# Mutating a nanobody against a bacterial mRNA interferase

The target is a bacterial mRNA interferase, a type of enzyme that cuts messenger RNA. The sequence may cover only one domain.

Target sequence: MVSKEIRQNEIWLVNYEPSRKGELGKTARPSIVVQNNEGCVLLDTITVIPTSTKIEQYDEIYIYLKPTKQNGLNKPSAAICSHLYTISKNNFIKKIGTLNQQEIETITRAITLHLDIDV

Starting nanobody: QVQLQESGGGLVQAGGSLRLSCAKSGRTPILIRMGWFRQAPGKEREFVAAIELLLGDTNYADSVKGRFTILRDKGMNTAYLQMNSLEPEDTAVYYCAALLFVSEDPTDFDFWGQGTQVTVSS

Here is the predicted structure of the unmutated complex.
């Protein structure tokens, strides 16, 4: 039996619940784990931001990512840093890849600016 | 489509100052980097300065260190190039450049503005 070990800065295919109004639809989406590793171990849920291949201007704050071997994305994608979701570990389907250091720094800064966190 | 608009060029005497501006159209996406290149007649386009818009780090060509300062506005839609102690060899068309996609290469840029002329007379 293989358990899912979900860690910060990984990209996972995540199945979102359709009940969330105004949010992403039912389809599974590559999503970035933004929760720290202690929380990833201790909690039944993981906080993520989704990605989208629809790179267009919305009322969203996003950072563009290129597909790389390391991050496992198939297409140019937007990391939607303004939209944080807390998702059950049971809805994490498979690990796609991991952010590189530049992606981590950029996305982290965008999230902290969005949330007005003084770090 | 994201577009860049340069302004602030013109004619100035040696030892003088100019401030260039580059504004991005629209509020999204957040650009990763903005910067300036320049091209003098008969020469290749050369890097001048860049700023990481979210991270704040700056980088300068050796030829402009101490004289030029790159700045960003709080909204991260505009970069400025403050050019002090201008010399005739600074005469060039100055091009704003931008990076849309996160890159590990500090010299990567995705697209360019149309340019603005800076002329430094002796």

The site spans a target strand carrying I63, Y64 and L65, nearby loops, and a helix presenting Q102, E105, T106, R109 and A110. The nanobody starts with CDR1 and CDR3 against the strand, while CDR2 and part of CDR3 meet the helix. Numbering is sequential along each chain, without an antibody scheme.

All structures and outcomes here come from a prediction model, and real binding may differ. Each variant is built on the running best and compared with it, beginning with the starting nanobody. Mutations always refer to the binder.

## L54R, S103Q and D108G

What do an arginine in CDR2 and two CDR3 changes do?

Result: The variant ranks far lower, and its position on the target is uncertain. Binder L54 lies against target R109 and A110, so arginine may bring an unwelcome positive charge beside R109. Binder S103 and D108 only graze target Q102 and K66, respectively. No mutation can be blamed individually.

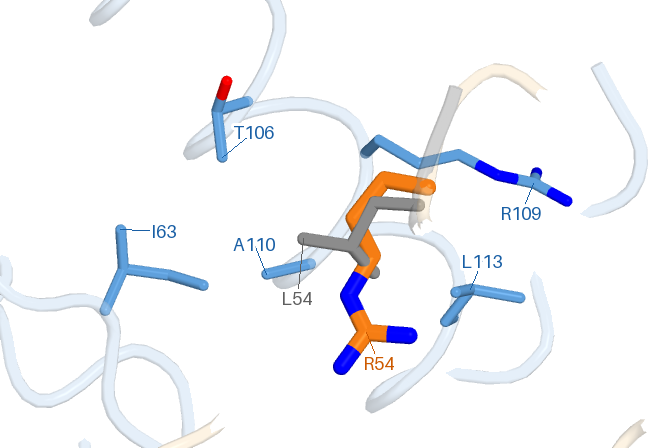
L54R overlaid on the earlier pose near target R109 and A110, with the old side chain gray, the new one orange and target residues blue. The close-ups each come from a single predicted structure, whose polar contacts are dashed; a bond that most other predictions lack is treated as absent in the text.

## I32L, E104P and D108R

How does the binder take a leucine in CDR1, with proline and arginine in CDR3?

Result: It falls far behind in the prediction and has no reliable pose. Binder I32 originally rests on target I63, and binder E104 on target N100. Leucine is a mild swap, but proline restricts the backbone, and arginine could repel target K66.

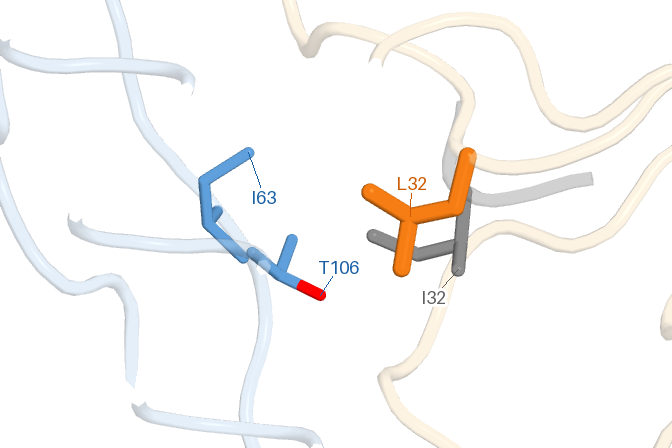
I32L with target I63 and T106.

## V102H

Can histidine replace this CDR3 valine?

Result: This is a much poorer predicted binder, which the model cannot place with confidence. Binder V102 forms a backbone-to-backbone hydrogen bond with target Y64 and nestles among target L65, Q102, E103 and T106. A larger, polar ring probably fits badly between strand and helix.

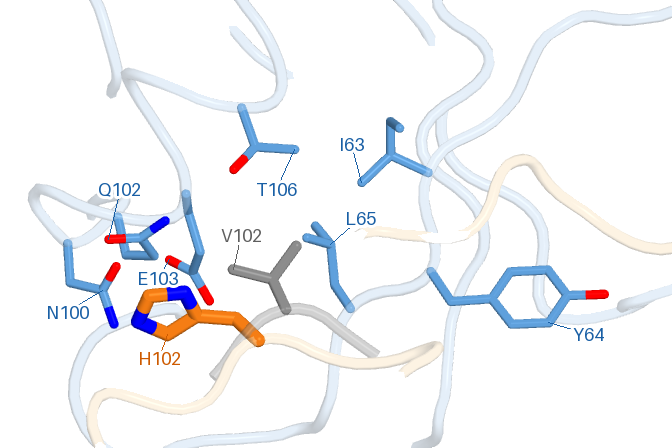
V102H overlaid on the earlier pose among target Y64, L65, Q102 and T106.

## L54D, F101R and E104S

What if two hydrophobic contacts become charged and a glutamate becomes serine?

Result: The variant ranks much lower, without a dependable pose. Binder F101 lies against target Y64, L65, K66 and P76, where arginine would replace an aromatic ring with a charge near lysine. Aspartate at binder 54 might pair with target R109, but gives up leucine's nonpolar surface. Serine shortens the side chain touching target N100.

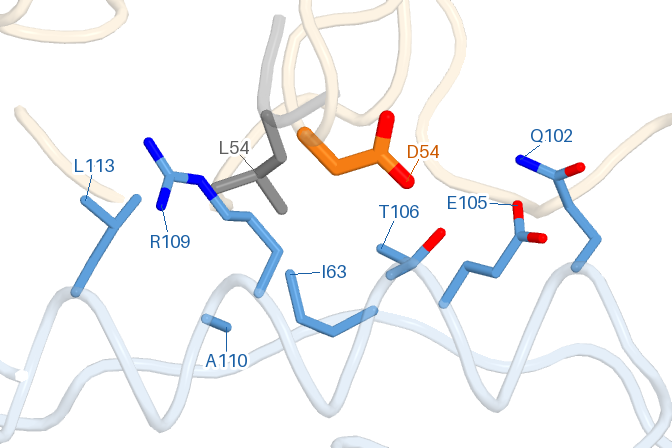
L54D overlaid on the earlier pose near target T106, R109 and A110.

## L55K

Does lysine suit this CDR2 position?

Result: It comes out far behind in the prediction, with no settled placement. Binder L55 leans on target E105 and R109. Lysine could in principle pair with the glutamate, but leucine's compact shape against the helix seems to matter more.

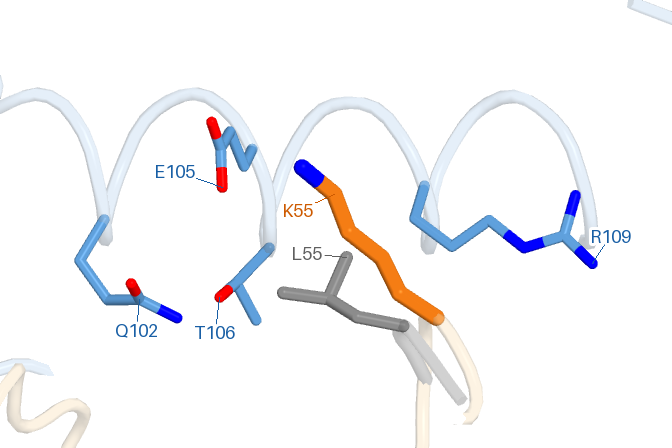
L55K overlaid on the earlier pose beside target E105 and R109.

## I30S, I32N and L100I

What happens with two polar residues in CDR1 and an isoleucine in CDR3?

Result: The variant is a better predicted binder and becomes the running best. Binder I30 only brushed target I61 and Y62, and serine now brushes Y64. Binder N32 gives up the packing on target I63 for a faint contact with T106, while binder I100 keeps leucine's contact with target Y64.

Elsewhere, binder L54 gains target T106 but loses its backbone hydrogen bond to R109, and binder D57 approaches the like-charged target E105. These contacts do not clearly explain the gain, which belongs to the three mutations together.

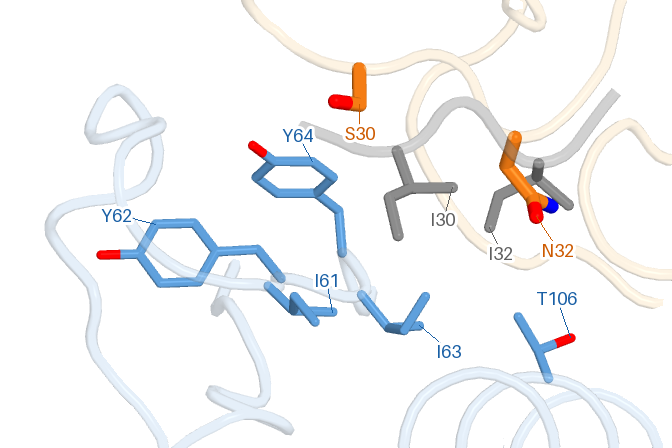
I30S and I32N with target Y62, I63, Y64 and T106.

## N32I, I100L and V102N

What follows from reverting two positions and adding asparagine at binder 102?

Result: The variant ranks far lower, and no pose is trustworthy. Both restored residues belong to the start, which does have a defined pose, so suspicion falls on V102N, though it is not isolated. Like histidine, asparagine puts a polar group where valine meets target L65 and T106.

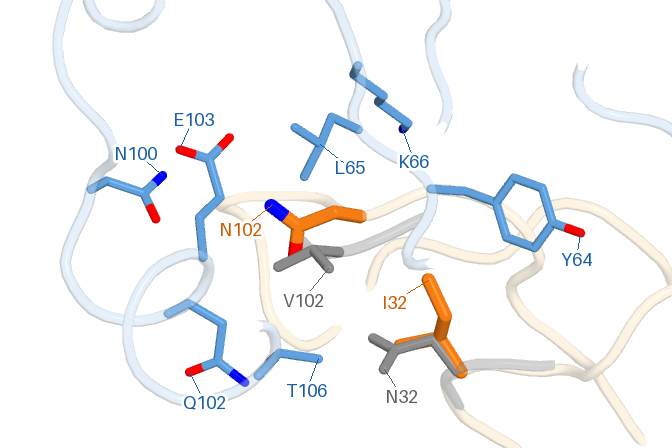
V102N and N32I overlaid on the earlier pose near target L65, Q102 and T106.

## R27L, P29L and L99E

How do two CDR1 leucines and a CDR3 glutamate fare?

Result: Predicted binding is much poorer, and the arrangement is unresolved. Binder P29 sits against target Y64, and its rigid ring may also shape CDR1. Binder R27 and L99 only skim target Y58 and K66, respectively. Any attraction between the new glutamate and K66 does not rescue the combination.

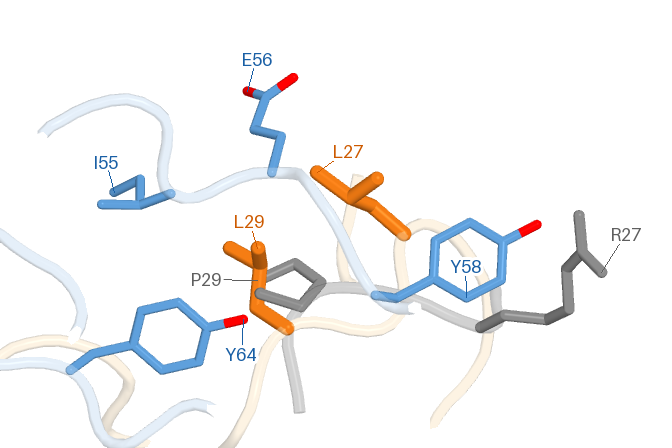
P29L and R27L overlaid on the earlier pose near target Y58 and Y64.

## T28R, L54R and V102F

Is there room for a larger side chain in each CDR?

Result: The variant lands far behind in the prediction, with no convincing placement. Binder T28 contacts target Y58, binder L54 covers target T106, R109 and A110, and binder V102 sits between strand and helix. Crowding is plausible, though any of the three could be responsible.

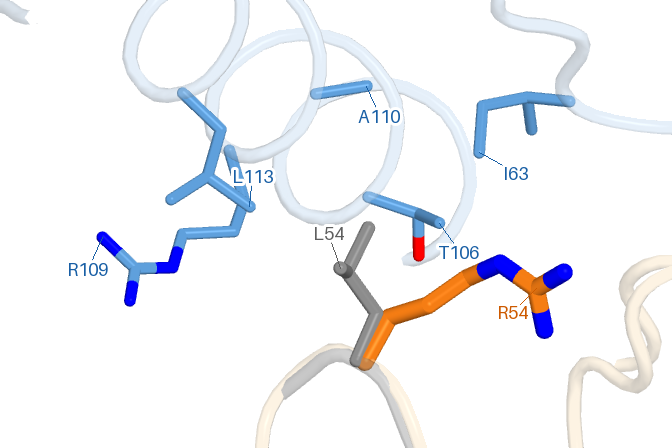
L54R overlaid on the earlier pose beside target T106, R109 and A110.

## S30F, L54F and V102F

What about phenylalanine at three positions?

Result: This ranks far lower, and the model cannot settle on a pose. Binder S30 only grazes target Y64, but L54 and V102 already fit against the target helix. Their replacements remain hydrophobic, which suggests that size and shape matter too.

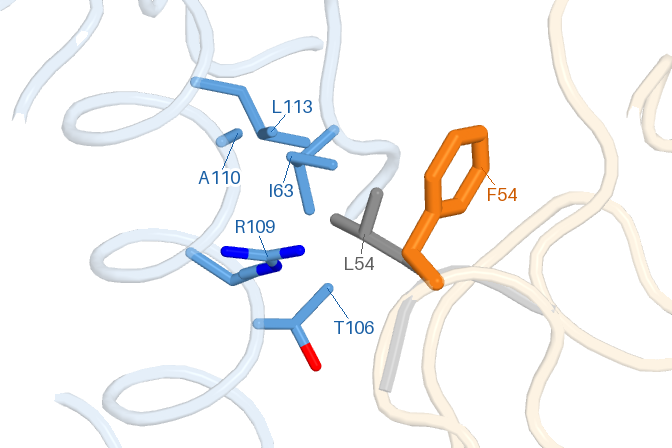
L54F overlaid on the earlier pose beside target T106, R109 and A110.

## E52D

Does shortening a CDR2 acid by one carbon matter?

Result: The variant is a far poorer predicted binder. Both glutamate and aspartate hydrogen-bond to target Q102, so the contacts leave the drop unexplained.

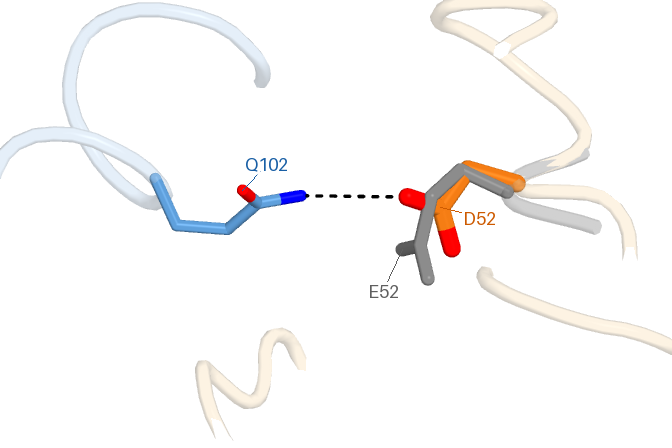
E52D with target Q102.

## L54V, E104R and D108K

What do a smaller CDR2 residue and two charge reversals in CDR3 bring?

Result: They rank much lower, leaving the pose in doubt. In the running best, binder D108 forms a salt bridge with target K66, which lysine cannot make. Valine has less reach toward the target helix than leucine, and arginine changes the contact with target N100. All three may contribute.

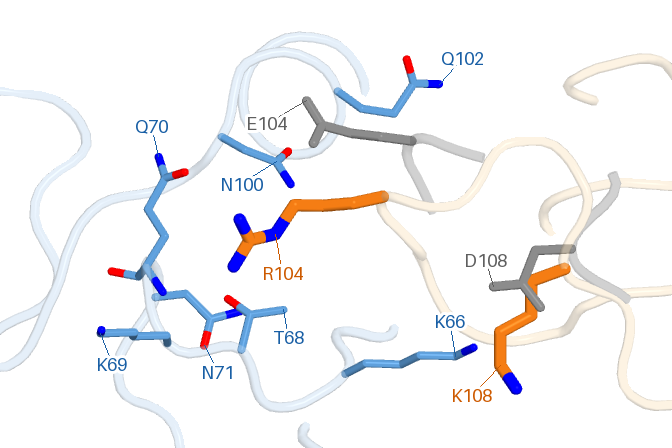
E104R and D108K overlaid on the earlier pose near target K66 and N100.

## R27L, D108N and D110T

What if three charged residues become neutral?

Result: The variant trails far behind in the prediction and lacks a reliable placement. Binder R27 only brushes target Y58, and binder D110 has no consistent target contact. Losing the charge that pairs binder D108 with target K66 is one possible cause, though changes in loop shape could also matter.

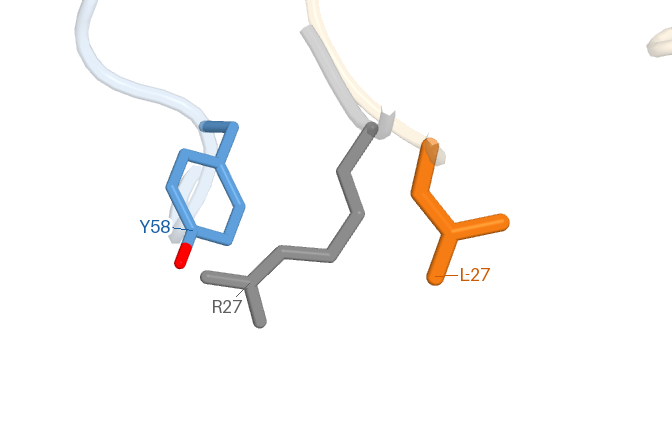
R27L overlaid on the earlier pose near target Y58.

## F101W

Does tryptophan suit this aromatic position in CDR3?

Result: It ranks higher and becomes the running best. Binder W101 touches the same target residues as phenylalanine: I55, Y64, L65, K66 and P76. Its broader ring probably covers that patch more fully. Binder P29 also gains contact with target Y58.

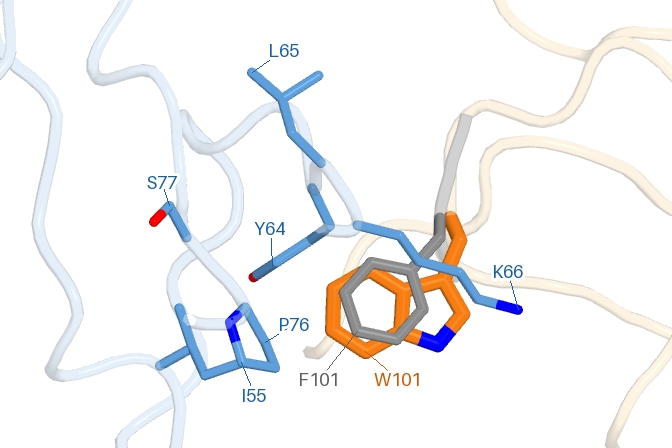
F101W among target I55, Y64, L65, K66 and P76.

## L55F

Can an aromatic ring stand in for this CDR2 leucine?

Result: Predicted binding is much poorer, and the pose shifts. Leucine contacts target E105, T106 and R109, whereas phenylalanine trades E105 for A110. New contacts appear, including a salt bridge from binder D57 to target R109.

CDR1, however, loses three contacts present in the running best: the R27 salt bridge to target E60, the S30 hydrogen bond to that residue's backbone, and P29 against target Y58. As with lysine, a departure from leucine's shape seems to unsettle the fit.

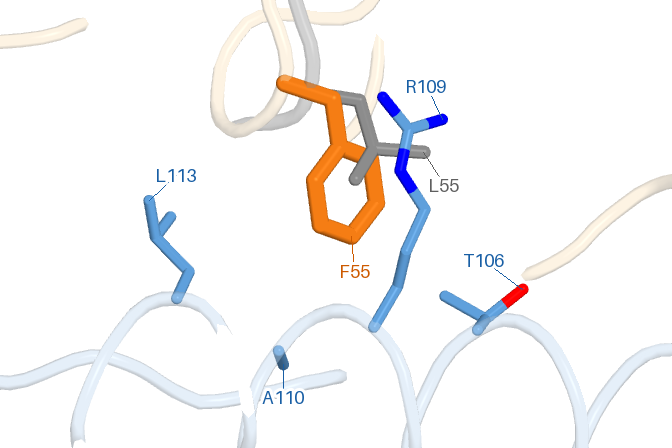
L55F near target T106, R109 and A110, with the old binder overlaid on the new pose.

## S30L

What does leucine do in place of the CDR1 serine?

Result: The variant ranks far lower. Binder S30 rests against target E60 and hydrogen-bonds to its backbone. Leucine only grazes target Y62 and Y64, and binder R27 loses its salt bridge to E60. A small polar residue may let CDR1 approach this loop, consistent with the poorer showing of designs carrying isoleucine or phenylalanine here.

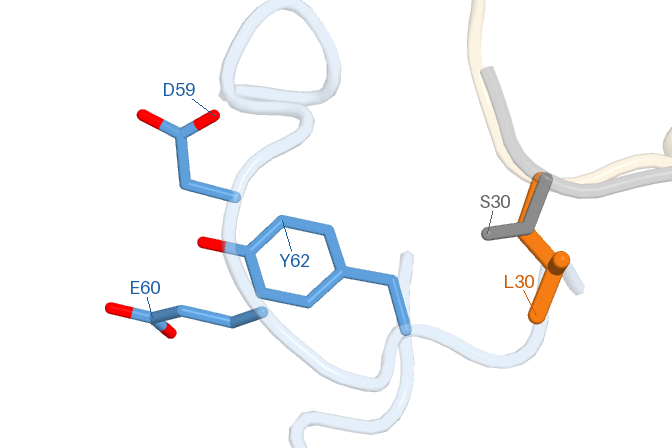
S30L with target D59, E60 and Y62.

## E52L, L54V and S103Y

How do leucine and valine in CDR2 combine with tyrosine in CDR3?

Result: They come out far behind in the prediction, without a well-defined pose. Binder L54 now reaches target T106, R109, A110 and L113, a stretch that valine may be too short to cover. Binder E52 and S103 make only glancing contact with target Q102, and the effects cannot be separated.

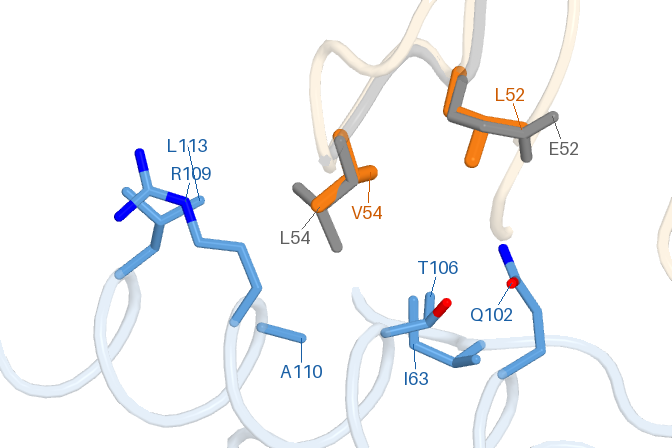
L54V and E52L overlaid on the earlier pose near target Q102, T106, R109 and L113.

## The best design

The overall best carries I30S, I32N, L100I and F101W. It ranks far higher than the start, and its predicted interface is moderately confident.

Final nanobody: QVQLQESGGGLVQAGGSLRLSCAKSGRTPSLNRMGWFRQAPGKEREFVAAIELLLGDTNYADSVKGRFTILRDKGMNTAYLQMNSLEPEDTAVYYCAALIWVSEDPTDFDFWGQGTQVTVSS

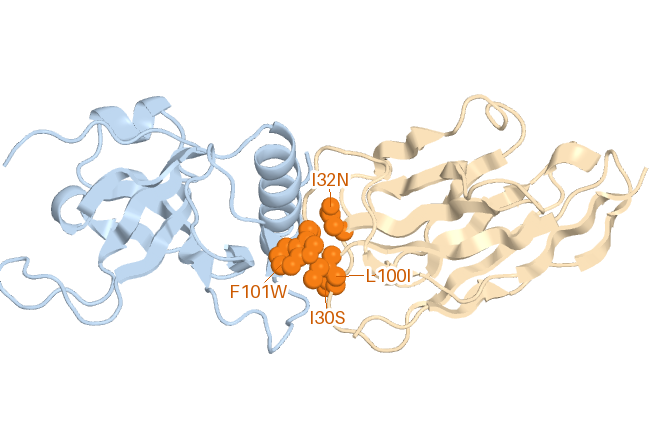
The whole final complex, with the target pale blue, the binder pale orange and side chains that differ from the start as orange spheres.

## What this target wants

In CDR3, the predictions favor a broad aromatic at binder 101, tryptophan over phenylalanine, against target I55, Y64, L65, K66 and P76. Binder 102 appears to need a compact hydrophobe such as valine, with its backbone bonded to target Y64. Binder I100 adds packing on that tyrosine, and binder E104 meets target N100.

In CDR2, they favor leucines at binder 54 and 55 against the target helix around T106 and R109, and glutamate over aspartate at binder 52. The evidence for L55 is more direct, since L54 never changes alone.

In CDR1, they favor a small polar residue at binder 30 and arginine at 27, both engaging target E60, with binder T28 and P29 against target Y58.

The predictions argue against bulky or polar residues at binder 102, charged or aromatic replacements for the CDR2 leucines, and large hydrophobes at binder 30. Every variant that removes binder D108, near target K66, also ranks far lower, though always with other mutations present.